Interviewer: What surface does the binder cover on this Corynebacterium ATP-grasp domain-containing protein?

Designer: A face of strands and adjoining helices and loops, mixing hydrophobic and acidic side chains. All structures and binding effects here are computed predictions, not measurements.

Interviewer: The target is: MNIEGTCPLPVKPGMTVNQATKACYDSELGADTYEEQFEGWVDIETLEPGDPGRKVVCCVEDGKCVTVEMKYMEAPITDTCYGVDLNRRPAETAQESTERIAKELQSQGIRTEINDFLILLPDQLVAIEVNECVAWFDPAHWSLEDFLDTSYLA

The starting nanobody, numbered sequentially, is: QVQLQESGGGLVQAGGSLRLTCALSERDDDISLLGWFRQPPGKEREFVASLFVSNDVTHYTDSVKGRFTISRDNAENTLYLQMNSLKTEDTAVYYCAASYLAFPKSQSGFDYWGQGTQVTVSS

What happens with proline in place of its Ser32 and alanine in place of Ser54?

Designer: Predicted affinity is lower. These CDR1 and CDR2 serines hydrogen-bond to the target's Lys71 and Glu129, respectively. Both hydroxyls go, but with no reliable pose, neither mutation can be singled out.

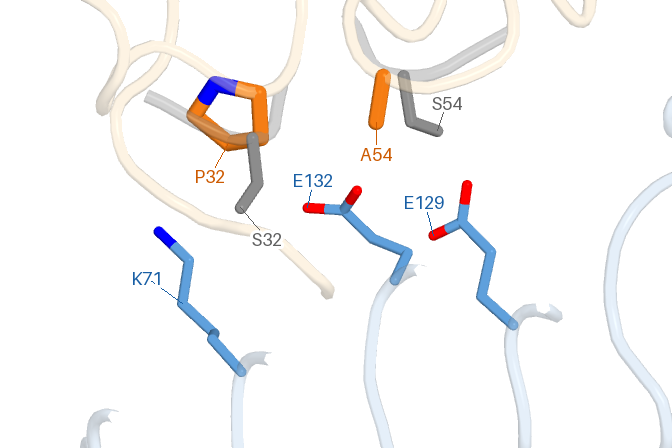
Proline at 32 and alanine at 54 near Lys71, Glu129 and Glu132, with old side chains gray, new ones orange and target residues blue. Dashes in these pictures mark polar contacts in a single prediction; the text counts only contacts that most of the models share.

Interviewer: And tryptophan in place of Phe103?

Designer: It is inferior by the score. This CDR3 phenylalanine nestles among the target's Leu118, Ala127, Ala135 and Phe137. Tryptophan may be too large, though its placement is uncertain.

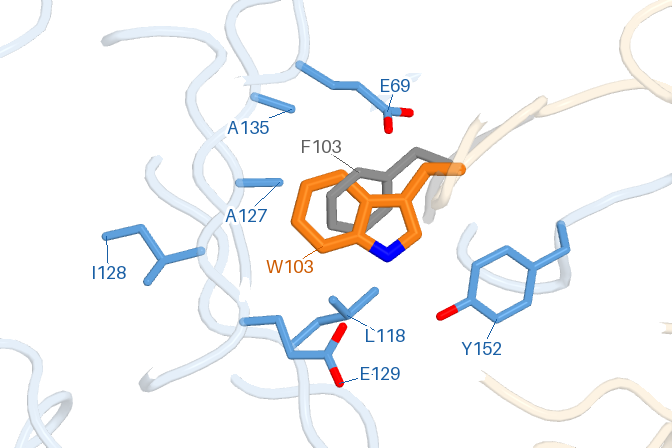
Tryptophan at 103, with target Leu118, Ala127 and Ala135.

Interviewer: Histidine in place of Gly109?

Designer: Predicted affinity is higher. Glycine makes no lasting contact from this CDR3 position, whereas histidine rests against the target's Cys59 and hydrogen-bonds to Glu61, apparently using vacant surface. This candidate becomes the current lead.

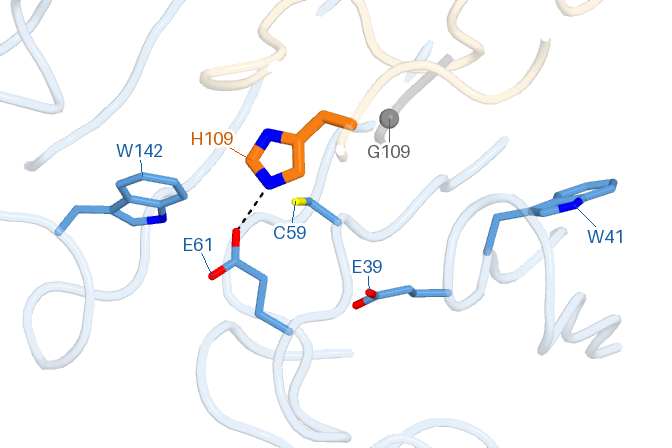
Histidine at 109, with target Cys59, Glu61 and Trp142.

Interviewer: Arginine in place of Leu101, with leucine in place of Pro104?

Designer: By the model, that candidate is far less likely to bind. In CDR3, Leu101 lies against the target's Val57, Cys59 and Glu69, while Pro104 grazes Tyr152. No dependable pose emerges to separate the mutations' effects.

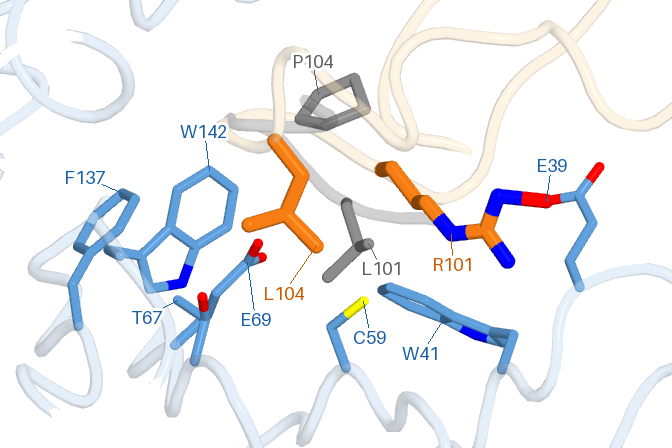
Arginine at 101 and leucine at 104, with target Cys59, Glu69 and Phe137.

Interviewer: Threonine in place of Asn55, with asparagine in place of Asp111?

Designer: The pair is superior by the score and joins the current lead. Threonine preserves a CDR2 hydrogen bond to the target's Glu129. In CDR3, Asp111 only brushes the target's Gln37, and asparagine holds no stable contact here. Removing negative charge near an acidic surface may help, but neither mutation is isolated.

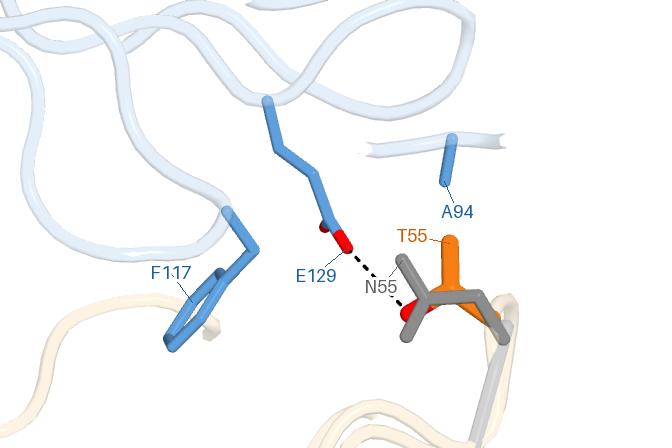
Threonine at 55, with target Phe117 and Glu129.

Interviewer: What about alanine in place of Leu101?

Designer: The model makes it more likely to bind, so it is carried forward. Alanine only skims the target's Cys59 and Glu69, where leucine packs. Meanwhile the binder's Tyr100 reaches Val57 and its His59 hydrogen-bonds to the Leu153 backbone, although its Phe47 leaves Leu153. Less bulk may let the interface resettle.

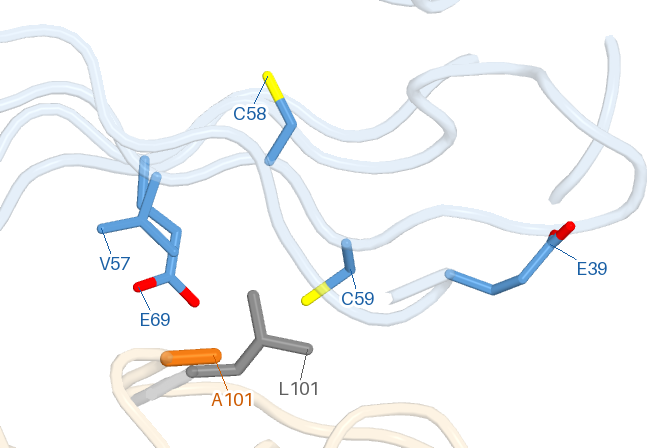
Alanine at 101, with target Val57, Cys59 and Glu69.

Interviewer: Tyrosine in place of His59, with phenylalanine in place of Asn111?

Designer: Predicted affinity is lower than the current lead's. The CDR2 histidine touches the target's Phe117, Leu153 and Ala154 and bonds to the Leu153 backbone; tyrosine retains none of this. Phenylalanine gains packing on the target's Phe38 and Trp41. The histidine's loss may outweigh that, though the mutations come together.

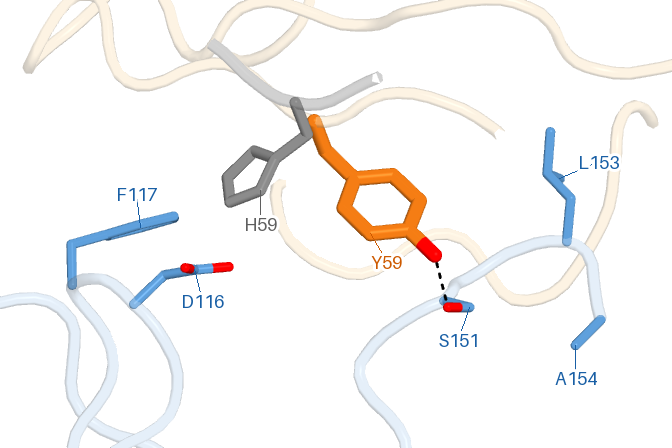
Tyrosine at 59, with target Phe117, Leu153 and Ala154.

Interviewer: Arginine in place of Asn111?

Designer: The score is about level, so asparagine stays. Instead of grazing the target's Phe38 and Trp41, arginine packs and hydrogen-bonds with Tyr34. The binder's His59 loses Leu153, perhaps offsetting the gain.

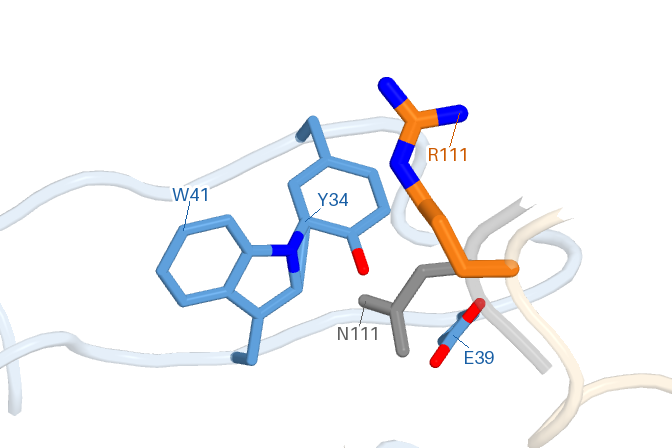
Arginine at 111, with target Tyr34, Glu39 and Trp41.

Interviewer: Leucine in place of Pro104, by itself?

Designer: Predicted affinity is much lower. Proline sits against the target's Leu153, while leucine meets Tyr152 instead. The binder's Phe37 loses Tyr152, and its His59 loses Leu153. Proline's rigid ring probably shapes CDR3, and its loss could also explain the earlier double mutation.

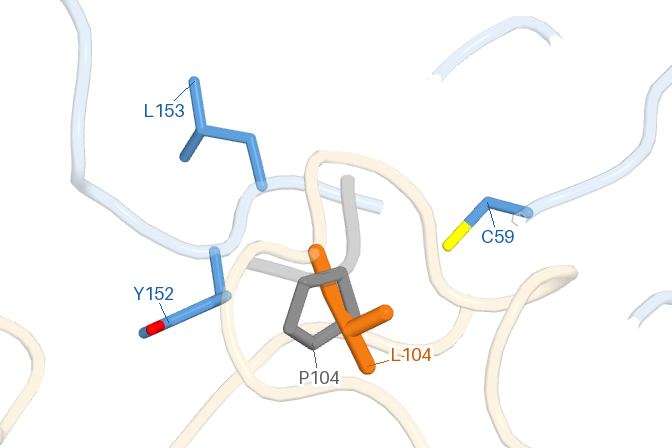
Leucine at 104, with target Tyr152 and Leu153.

Interviewer: Phenylalanine in place of Ser32?

Designer: This candidate is less likely to bind, by the model. Packing replaces the hydrogen bond to the target's Lys71, and the binder's His59 slips off Leu153. The bulky ring may shift how the nanobody sits.

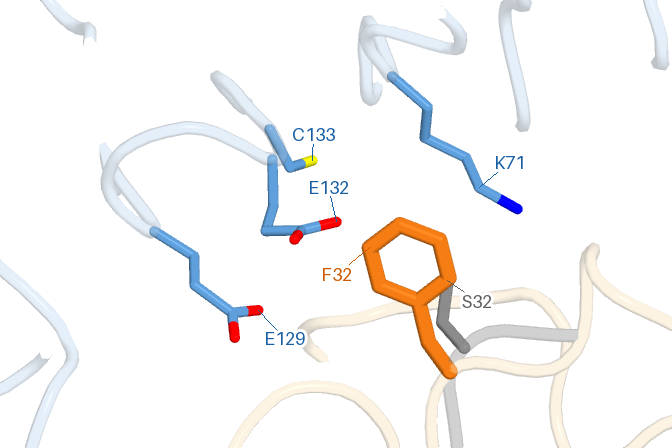
Phenylalanine at 32, with target Lys71, Glu129 and Glu132.

Interviewer: Methionine in place of Asn111?

Designer: Predicted affinity is essentially unchanged, and the current lead stands. Methionine leans on the target's Trp41 more than asparagine does, but the binder's Ser106 loses its hydrogen bond to Glu61. Position 111 seems tolerant.

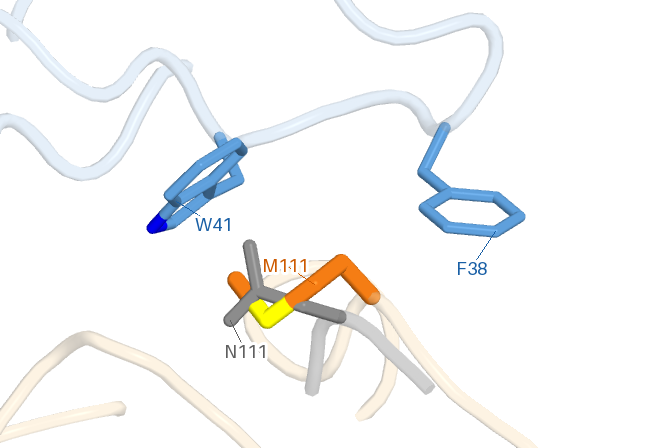
Methionine at 111, with target Phe38 and Trp41.

Interviewer: Arginine in place of Ser32, with serine in place of Phe110?

Designer: That is far inferior by the score, and no pose is trustworthy. Arginine might crowd or repel the target's Lys71, serine's partner. Phe110 makes no persistent target contact but could support CDR3 internally. Either mutation may be responsible.

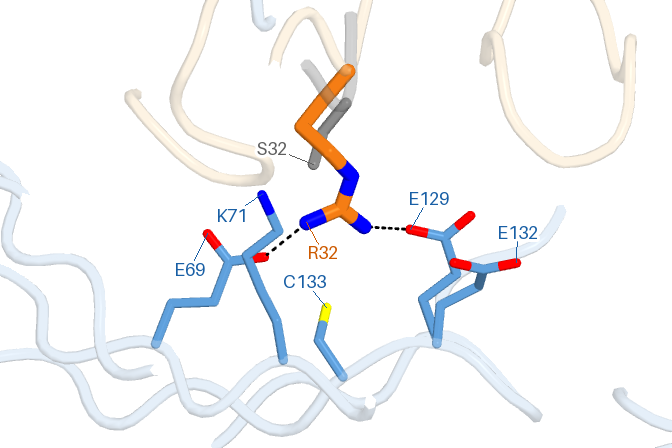
Arginine at 32, with target Glu69, Lys71 and Glu132.

Interviewer: Arginine in place of Phe52?

Designer: Predicted affinity is higher, making this the current lead. The CDR2 phenylalanine lies against the target's Phe117 and Glu129. Arginine packs along Leu118 and Glu129 and forms a salt bridge with the latter. Complementing that acid plausibly outweighs the backbone bond the binder's His59 loses.

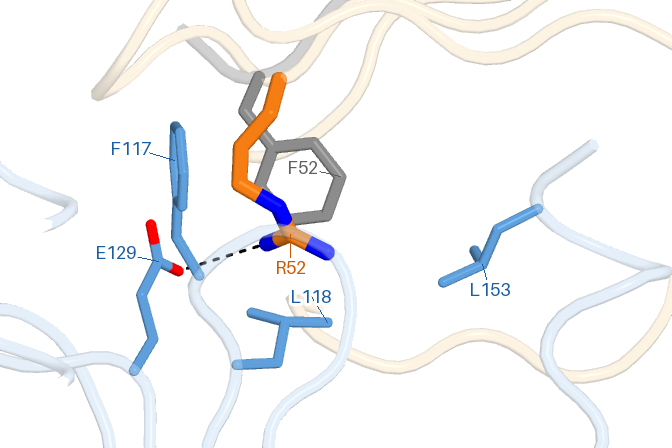
Arginine at 52, with target Phe117, Leu118 and Glu129.

Interviewer: Proline in place of Arg52, with aspartate in place of Lys105?

Designer: Binding is far less likely, by the model, and the pose is unresolved. Proline cannot make the salt bridge. In CDR3, Lys105 lies along the target's Phe137, Trp142 and Phe147 and hydrogen-bonds to the backbone of Asp146, Phe147 and Asp149. Aspartate is short, acidic and unable to donate those bonds. Both losses could matter.

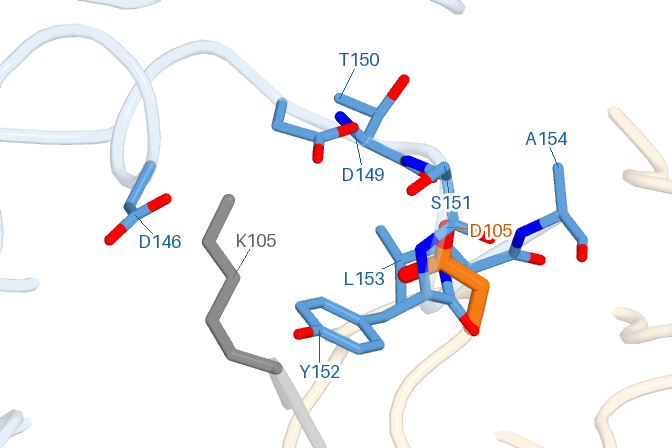
Aspartate at 105, laid onto the earlier design's pose, with target Asp146, Asp149 and Tyr152.

Interviewer: Tyrosine in place of Phe103?

Designer: By the score, it is inferior. The backbone bond to the target's Glu69 survives, as does packing on Leu118 and Ala135, but contact with Ala127, Ile128, Cys133 and Phe137 disappears. As with tryptophan, the pocket seems to disfavor a larger, more polar side chain.

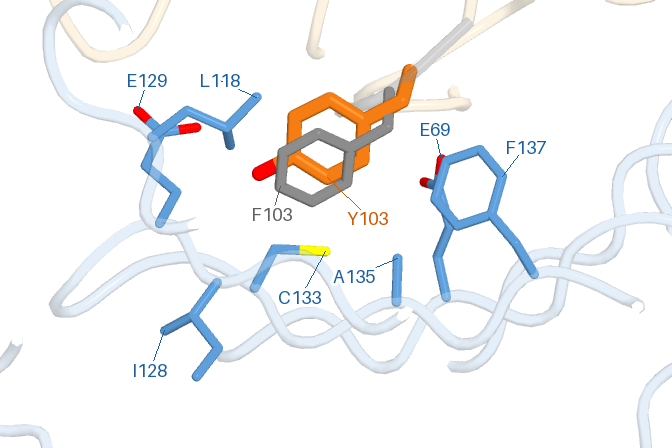
Tyrosine at 103, with target Leu118, Ala135 and Phe137.

Interviewer: Alanine in place of Ser32?

Designer: Predicted affinity is about the same, so serine remains. Alanine gives up the hydrogen bond and scarcely reaches the target's Lys71. Given the other mutations here, small size appears more important than that bond.

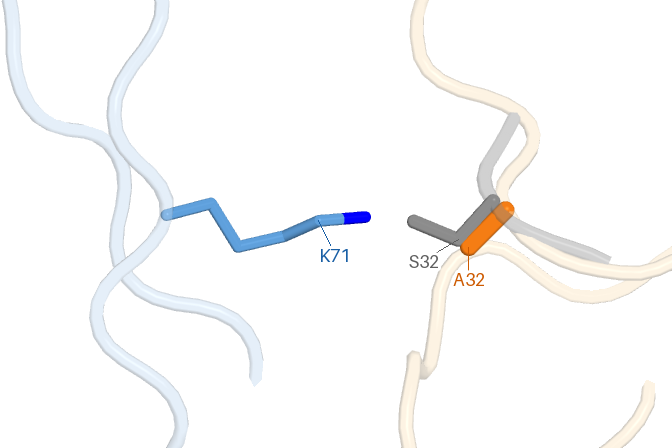
Alanine at 32, with target Lys71.

Interviewer: Which design comes out best?

Designer: The one carrying Arg52, Thr55, Ala101, His109 and Asn111. Its predicted affinity is far higher than the starting nanobody's, and its interface is confidently modelled.

Its sequence is: QVQLQESGGGLVQAGGSLRLTCALSERDDDISLLGWFRQPPGKEREFVASLRVSTDVTHYTDSVKGRFTISRDNAENTLYLQMNSLKTEDTAVYYCAASYAAFPKSQSHFNYWGQGTQVTVSS

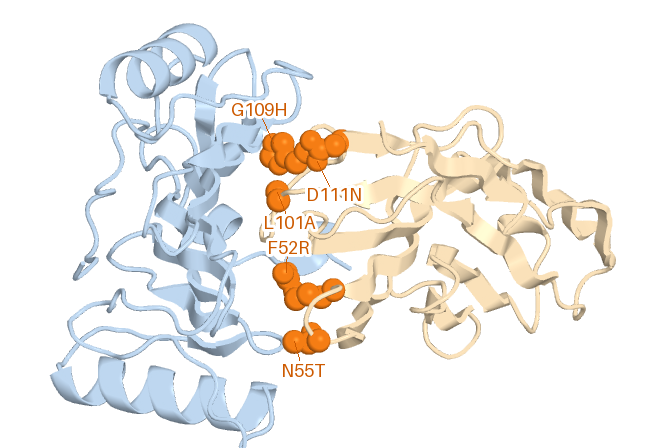
The final complex, with the target pale blue, the binder pale orange and side chains differing from the start as orange spheres.

Interviewer: So what does this target want from a binder?

Designer: The predictions favor a CDR3 with phenylalanine at 103 in the hydrophobic pocket, proline at 104, a small residue at 101 and histidine at 109 beside the target's Glu61. Lys105 makes extensive contacts, though it is never changed alone. Binder backbone at 100, 102 and 103 hydrogen-bonds with the target's Lys71 and Glu69.

Elsewhere, they favor arginine at 52 against the target's Glu129 and a small side chain at 32, while the binder's Asp30 keeps a salt bridge with Lys55. Position 111 accepts varied chemistry. They disfavor bulk at 32, larger aromatics at 103 and leucine at 104.